# Fitting a helical minibinder to a replication factor C domain

A surface crowded with charges poses a chemical problem: its side chains are already well served by water, and a binder must replace that water with something at least as good. This site, on a replication factor C C-terminal domain-containing protein from flowering plants (Mesangiospermae), mixed acidic and basic residues with a small greasy patch. The binder was a 63-residue miniprotein that met it with two helices.

Target sequence: MSNRVLYICKEEGIHLDAEGLSTLSTISQGDLRRAITYLQSAARLFGSSISSKDLISVSGIVPAEVVEALLKACKSGNFDLANKEVNNFIAEGYPVSQMLTQLFEAIVEEKDISDEQKARISKKLGEADKCLVDGADEYLQLLAVVSNTIQALCNMPEGFA

Starting binder: SSESKKFAMKLIKITIKDFKALKKKVKKLEEDGENKEEIEKIYQKAKRFFIKLLAFLADILDQ

Here is the predicted structure of the unmutated complex.
Amino acid sequence: MSNRVLYICKEEGIHLDAEGLSTLSTISQGDLRRAITYLQSAARLFGSSISSKDLISVSGIVPAEVVEALLKACKSGNFDLANKEVNNFIAEGYPVSQMLTQLFEAIVEEKDISDEQKARISKKLGEADKCLVDGADEYLQLLAVVSNTIQALCNMPEGFA
Amino acid sequence: SSESKKFAMKLIKITIKDFKALKKKVKKLEEDGENKEEIEKIYQKAKRFFIKLLAFLADILDQ
Repeated sequence: MSNRVLYICKEEGIHLDAEGLSTLSTISQGDLRRAITYLQSAARLFGSSISSKDLISVSGIVPAEVVEALLKACKSGNFDLANKEVNNFIAEGYPVSQMLTQLFEAIVEEKDISDEQKARISKKLGEADKCLVDGADEYLQLLAVVSNTIQALCNMPEGFA
Repeated sequence: SSESKKFAMKLIKITIKDFKALKKKVKKLEEDGENKEEIEKIYQKAKRFFIKLLAFLADILDQ
């Protein structure tokens, strides 16, 4: 993959540093067609000097560590910590719809979250995703999901968050 | 009713088990290098279905 990506960068006049090449490899998951699509999209939006951040912006993929940090904050029951993680996520420009789908996968795999808790969190994830399709505010929807997740994990009555 | 809630909990468990099995199978198919883009598209559609099913079952728990 790397040699073919570098060839295409040379042919297209695209400057991609080693960090950018590593990021591109990660987000494309070894798929050269996908990598070329991300490169071309980033070049159209950000110009011929393409950073790692530019590639993340066009891919819409949320890094696993970002998802893990948000979930860990929710499991702590600390609303202030979770809110800080939400603010950081929004500031980085990641799509909330992508976080919701990746958060669902992470929650399903959690061994210390009961099946009932998983279902209640999944319900809120689905509601938030529908609201986003209908044009709702991304920040407010992610915050609502986080609040619901904390409530479900701490067995708090609905409506207190 | 209590019987409806018990049935819903059983279906939630099965649904989560089935989703985990699907995720594992999808990961294996993607590692084998088959049509990754189409497999991922189908997987995303299936994930939305599982979320809707879990939401329906969670509503039964709140009745």

Every structure and binding change described here was computed, not measured. Each trial mutated the parent, meaning the best design so far, and was compared with it.

## Trial 1: Lys47Arg + Leu54Phe

Lys47Arg + Leu54Phe was predicted to underperform the parent badly, and no reliable complex emerged. On the binder's second helix, Lys47 had formed a salt bridge with target Glu105, while Leu54 nestled against target Phe104, Ala119 and Ser122. Arginine keeps the charge, but both replacements are bulkier, so either may have crowded the interface.

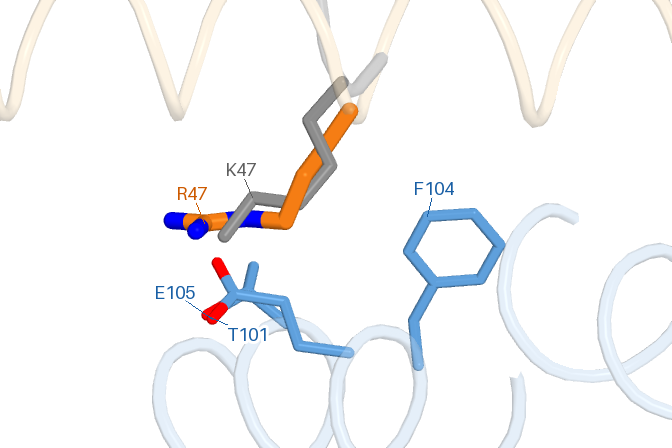
Lys47Arg overlaid on the parent's pose near Thr101, Phe104 and Glu105, with the old side chain gray, the new one orange and target residues blue. Throughout, dashed lines are the polar contacts of just the one model drawn; the text counts only contacts that most of the models share.

## Trial 2: Tyr43Pro + Leu54Tyr

With Tyr43Pro + Leu54Tyr, predicted association was strongly disfavored, and the binder's placement became uncertain. Tyr43 had hydrogen-bonded to target Glu105. Proline cannot do that and, lacking a backbone NH, tends to kink helices. Position 54 again received a ring, though its share of the damage was unknown.

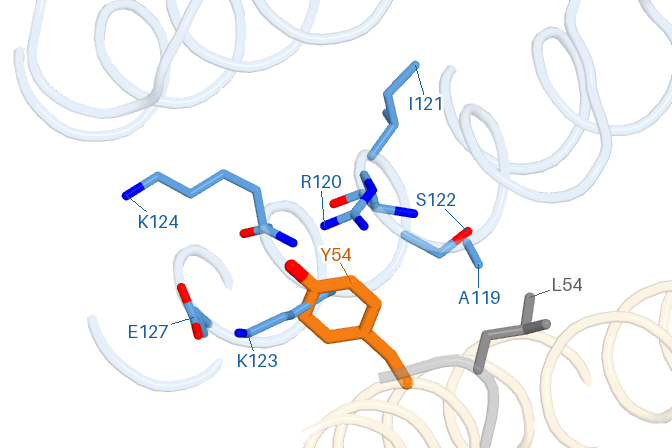
Leu54Tyr overlaid on the parent's pose near target Ala119, Ser122 and Lys123.

## Trial 3: Asp59Ala + Asp62Glu

Asp59Ala + Asp62Glu read as a large loss in predicted affinity, with no dependable pose. Near the binder's C-terminus, both aspartates had paired with target Lys123, and Asp62 also with Arg120. Alanine removes one charge and glutamate extends the other's reach, plausibly upsetting this network.

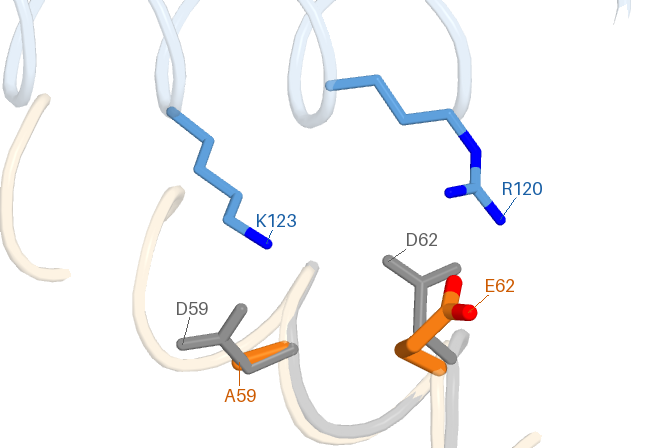
Asp59Ala and Asp62Glu overlaid on the parent's pose beside target Arg120 and Lys123.

## Trial 4: Phe19Trp + Ala58Phe

Phe19Trp + Ala58Phe fell far short of the parent in the prediction and lacked a credible docking arrangement. Phe19, on the first helix, had covered the target's greasy Phe104 and Val108, and Ala58 had sat against target Ala119 and Lys123. Either enlargement could have pushed the proteins apart.

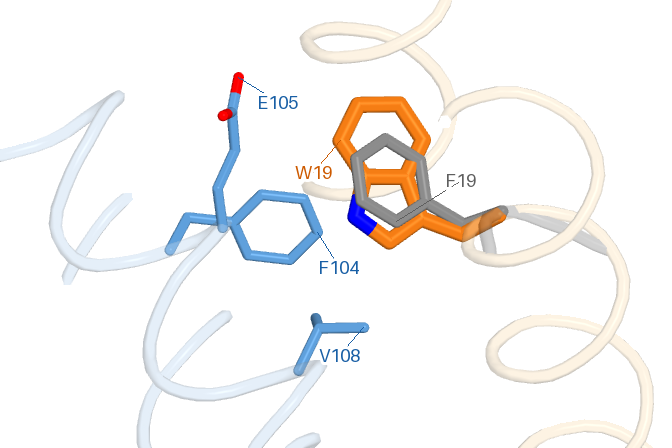
Phe19Trp overlaid on the parent's pose near target Phe104, Glu105 and Val108.

## Trial 5: Met9Arg + Lys52Tyr

For Met9Arg + Lys52Tyr, predicted association was strongly favored, and this variant became the parent. Met9 had merely rested against target Glu116, whereas Arg9 formed a salt bridge with it. Lys52 had no lasting partner, but Tyr52 lay on target Gly126 and Lys130 and hydrogen-bonded to Asp129. Glycine leaves a flat spot on a helix that can suit a ring.

The binder's Arg48 also gained a salt bridge to Asp129, and its Phe50 and Ile51 reached target Phe104 and Leu125, respectively, while Lys47 and Leu54 each gave up some packing. Neither mutation could be credited alone.

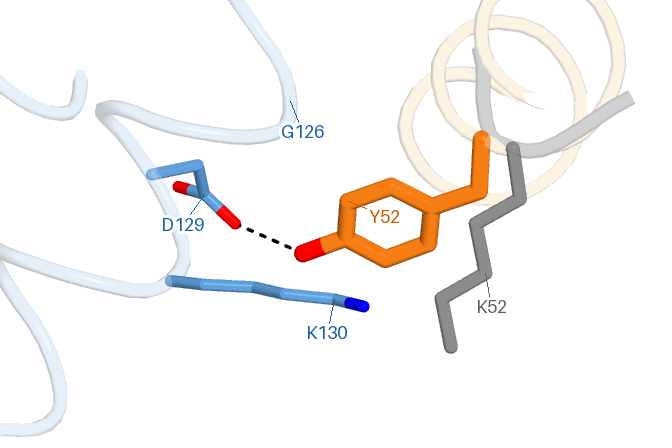
Lys52Tyr with target Gly126, Asp129 and Lys130.

## Trial 6: Ala58Leu

Ala58Leu came out as a steep drop in predicted affinity, leaving no trustworthy pose. This single mutation suggested that the space against target Ala119 and Lys123 held a methyl group and little more, consistent with the earlier result for Phe58.

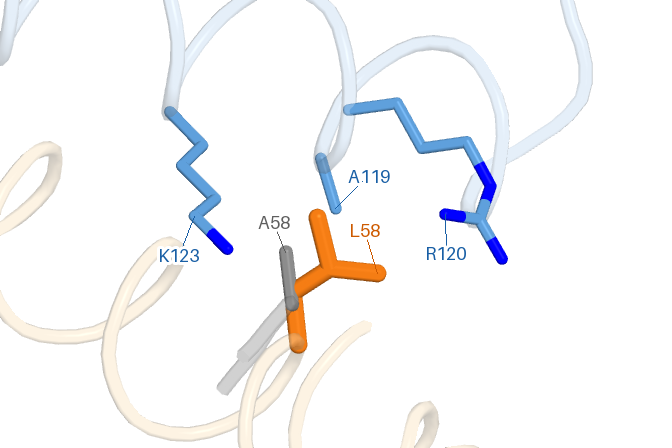
Ala58Leu with target Ala119, Arg120 and Lys123.

## Trial 7: Gln44Gly

Gln44Gly was predicted to roughly match the parent and was not kept. The binder's Gln44 had only grazed target Thr101, and glycine made no persistent contact, so apparently little was at stake.

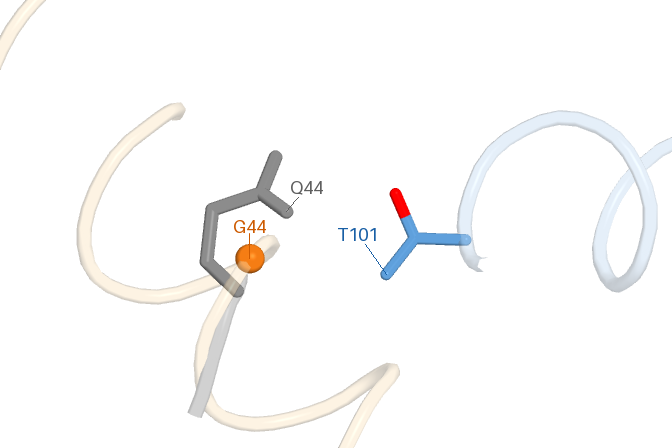
Gln44Gly beside target Thr101.

## Trial 8: Ile16Pro + Lys47Leu

With Ile16Pro + Lys47Leu, modelled association was heavily disfavored and no pose was convincing. Ile16 had leaned on target Asp115 and Lys118, and proline probably distorted the first helix there. Leucine at 47 also forfeited the charge that paired with target Glu105.

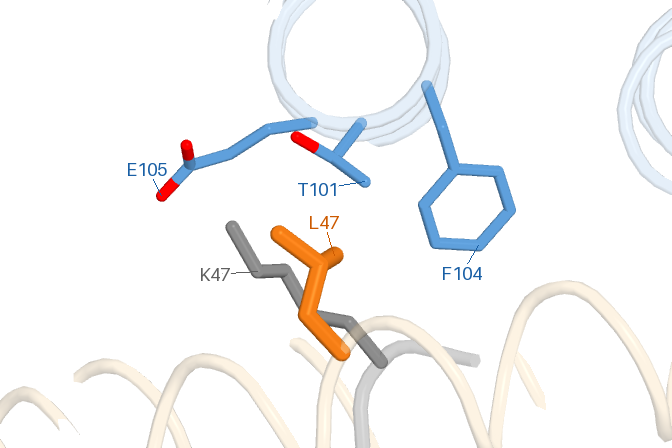
Lys47Leu with target Thr101, Phe104 and Glu105.

## Trial 9: Leu61Asp

Leu61Asp brought a large loss in expected affinity, and the complex could not be placed reliably. Leu61 had packed against target Glu116. Aspartate offered less nonpolar surface and would have faced that acid with another negative charge, a likely source of repulsion.

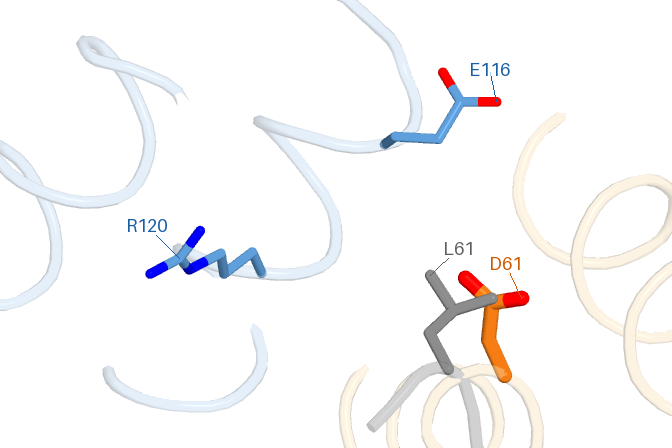
Leu61Asp with target Glu116 and Arg120.

## Trial 10: Ile12Asn + Ala55Glu

Ile12Asn + Ala55Glu was predicted to trail the parent by a wide margin, without a well-defined pose. Ile12 had covered target Asp115 and Ala119, and Ala55 had touched target Lys123. Glutamate might have paired with that lysine, but both new polar groups would be costly to strip of water.

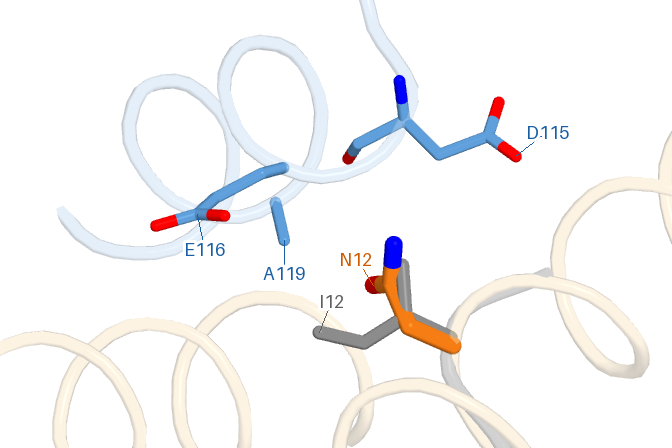
Ile12Asn overlaid on the parent's pose near target Asp115, Glu116 and Ala119.

## Trial 11: Lys20Glu + Arg48His

For Lys20Glu + Arg48His, computed association was strongly disfavored. Glu20 kept the contact with target Val108 and removed a like-charge encounter with Lys118. However, Arg48 had packed on target Thr101 and bridged to Asp129, and the shorter, mostly neutral histidine only brushed them. Losing that bridge may have outweighed any relief.

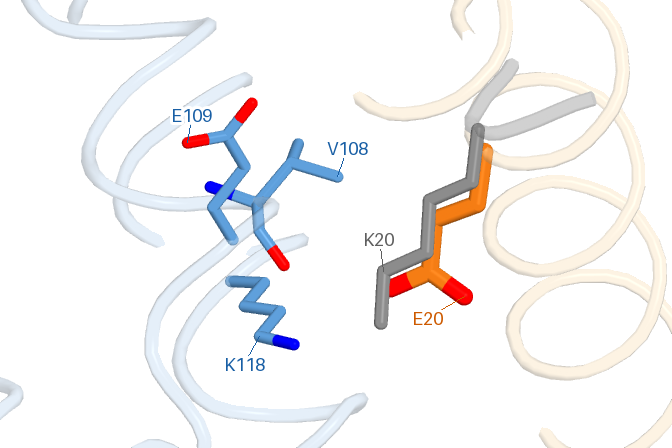
Lys20Glu with target Val108, Glu109 and Lys118.

## Trial 12: Ile16Phe

Ile16Phe amounted to a large loss in predicted affinity. The ring added target Val108 and Ala119 to isoleucine's partners, and binder Lys47 regained Phe104. Yet the Arg48 salt bridge vanished, as did Phe50's packing on target Phe104 and Ile51's on Leu125. Extra bulk on one helix seemed to unseat the other.

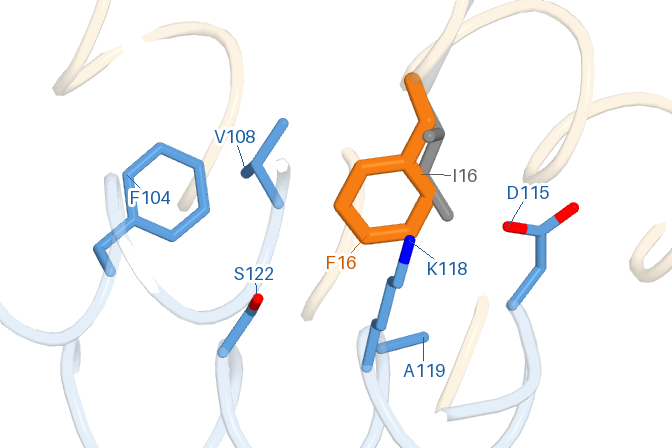
Ile16Phe among target Val108, Asp115, Lys118 and Ala119.

## Trial 13: Lys47Tyr + Asp62Thr

Lys47Tyr + Asp62Thr performed far below the parent in the prediction. Tyr47 hydrogen-bonded to the backbone of target Leu100 and packed on Thr101 and Phe104, but surrendered the Glu105 salt bridge. Thr62 lost the bridges to target Arg120 and Lys123, and binder Lys23 lost its bridge to Glu109. The new contacts apparently could not repay so much charge pairing.

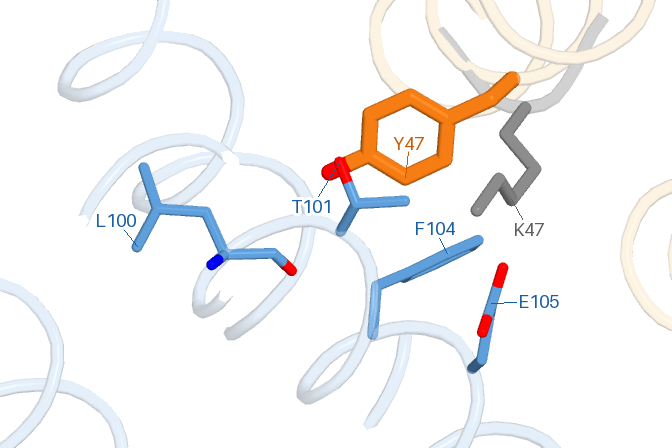
Lys47Tyr with target Leu100, Thr101, Phe104 and Glu105.

## Trial 14: Phe19Gln

With Phe19Gln, predicted association was sharply disfavored. Glutamine still touched target Phe104 and Val108, but a polar amide is presumably a poor cover for hydrocarbon. Some packing appeared elsewhere, while binder Phe50 and Ile51 slipped off Phe104 and Leu125, and Lys23 again parted from Glu109.

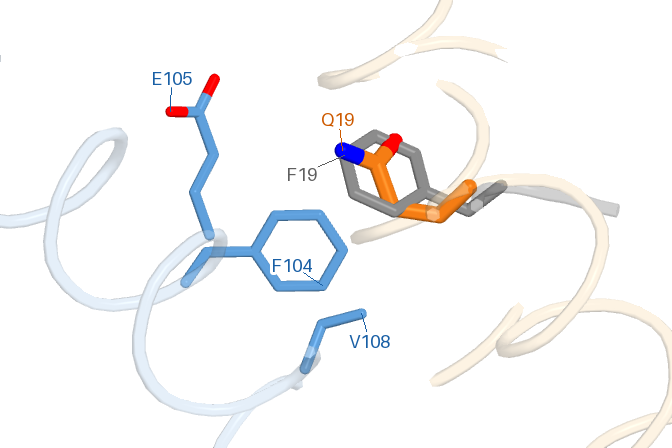
Phe19Gln with target Phe104, Glu105 and Val108.

## Trial 15: Lys23Arg + Ile51Asn

Lys23Arg + Ile51Asn read as a severe loss in modelled affinity, with the binding mode unresolved. Arginine preserved the charge that had faced target Glu109. Asparagine, replacing an isoleucine seated on target Phe104 and Leu125, was the likelier culprit, though it was never tried alone.

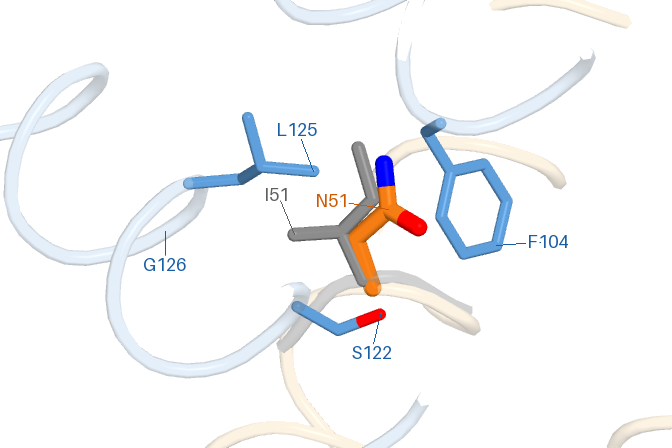
Ile51Asn overlaid on the parent's pose near target Phe104, Ser122 and Leu125.

## Trial 16: Tyr43Phe

Tyr43Phe was predicted to outperform the parent and replaced it. Removing the hydroxyl ended a hydrogen bond to target Glu105, and the ring now only skimmed that residue. The contacts did not explain the gain, but the bond was evidently dispensable.

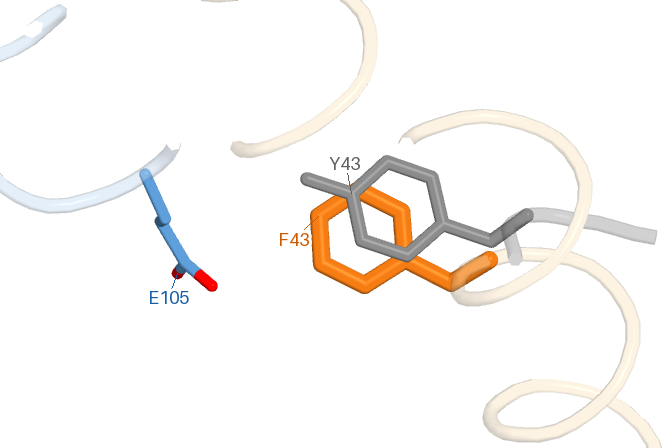
Tyr43Phe beside target Glu105.

## Trial 17: Glu37Gly + Ala55Ile

For Glu37Gly + Ala55Ile, expected association was strongly disfavored and no firm pose remained. Glu37 had scarcely reached target Arg34, but glycine could have loosened the binder's second helix. Isoleucine, branched close to its backbone, may also have fitted poorly against target Lys123.

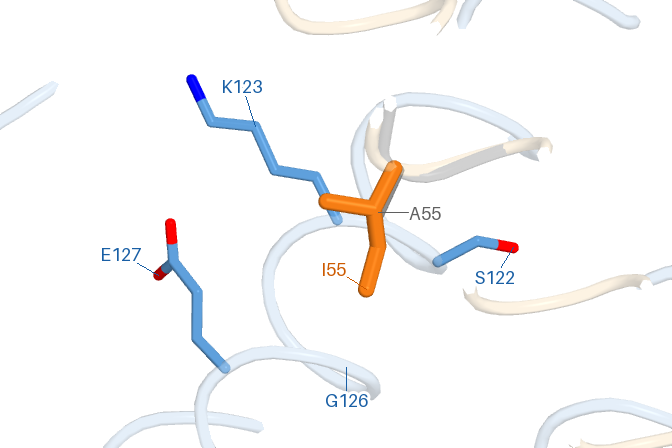
Ala55Ile overlaid on the parent's pose near target Ser122, Lys123 and Gly126.

## Trial 18: Glu37Tyr + Ala55Gly

Glu37Tyr + Ala55Gly gave a gain in predicted affinity and became the parent. Tyr37 traded the faint Arg34 contact for nonpolar packing on target Ile56. Gly55 only lightly touched target Ala119, Ser122 and Lys123, while binder Ala58 reached Arg120 and Asp62 escaped a like charge at target Glu158. The new packing, a closer-lying helix or both could have contributed.

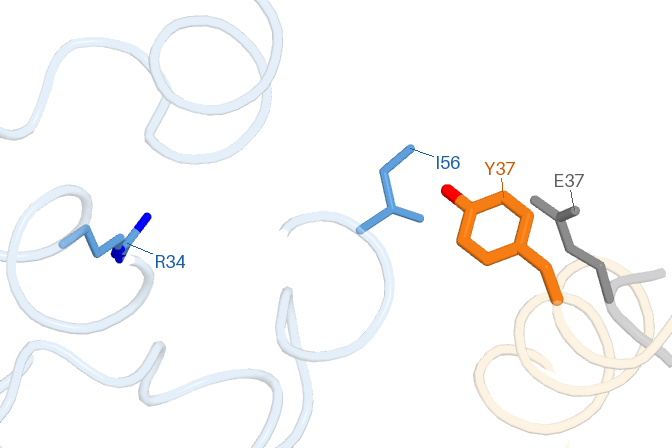
Glu37Tyr with target Arg34 and Ile56.

## Trial 19: Tyr37Leu + Gly55Tyr

Tyr37Leu + Gly55Tyr was predicted to underperform the parent, though less drastically than the earlier losses. Leu37 left target Ile56 for Arg34. Tyr55 found room against target Lys123 and Glu127, so bulk was not strictly excluded there, but binder Ala58 lost its contact with Arg120. Either shift could have been responsible.

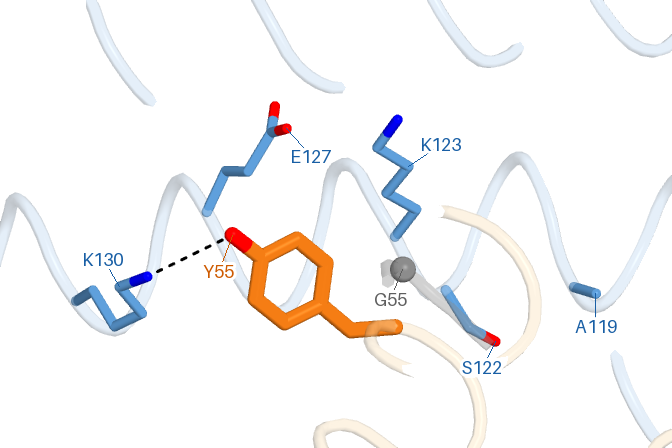
Gly55Tyr with target Ser122, Lys123 and Glu127.

## The final design

The best design came from trial 18 and carried Met9Arg + Glu37Tyr + Tyr43Phe + Lys52Tyr + Ala55Gly. It was predicted to bind far better than the starting binder, with a confidently modelled interface.

Final binder: SSESKKFARKLIKITIKDFKALKKKVKKLEEDGENKYEIEKIFQKAKRFFIYLLGFLADILDQ

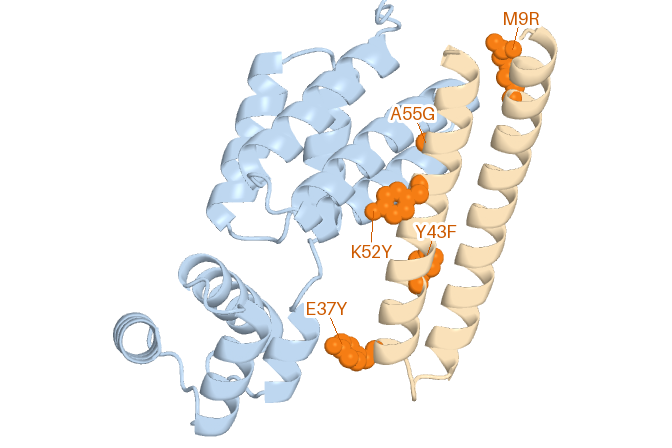
The final complex, with the target pale blue, the binder pale orange and side chains that differ from the start as orange spheres.

## What this target wants from a binder

The predictions favored a closely fitted nonpolar center, with binder Phe19, Phe50, Ile51 and Leu54 around target Phe104, and Ile12 and Ile16 along the target stretch from Asp115 to Ala119. Around it they favored complementary charges: binder Arg9 for target Glu116, Lys23 and Lys47 for Glu105 and Glu109, Arg48 for Asp129, and Asp59 and Asp62 for the basic Arg120 and Lys123.

Aromatic rings suited the edges, with Tyr52 over target Gly126, Tyr37 on Ile56 and Phe43 beside Glu105. Small residues fared best at binder positions 55 and 58. Many of these preferences rested on paired mutations and remained tentative.

The clearest things to avoid, each shown by a single mutation, were extra bulk at binder positions 16 and 58, a polar amide at 19 and an acid at 61. Variants with helical prolines or broken salt bridges were also disfavored, even where a replacement made new contacts of its own.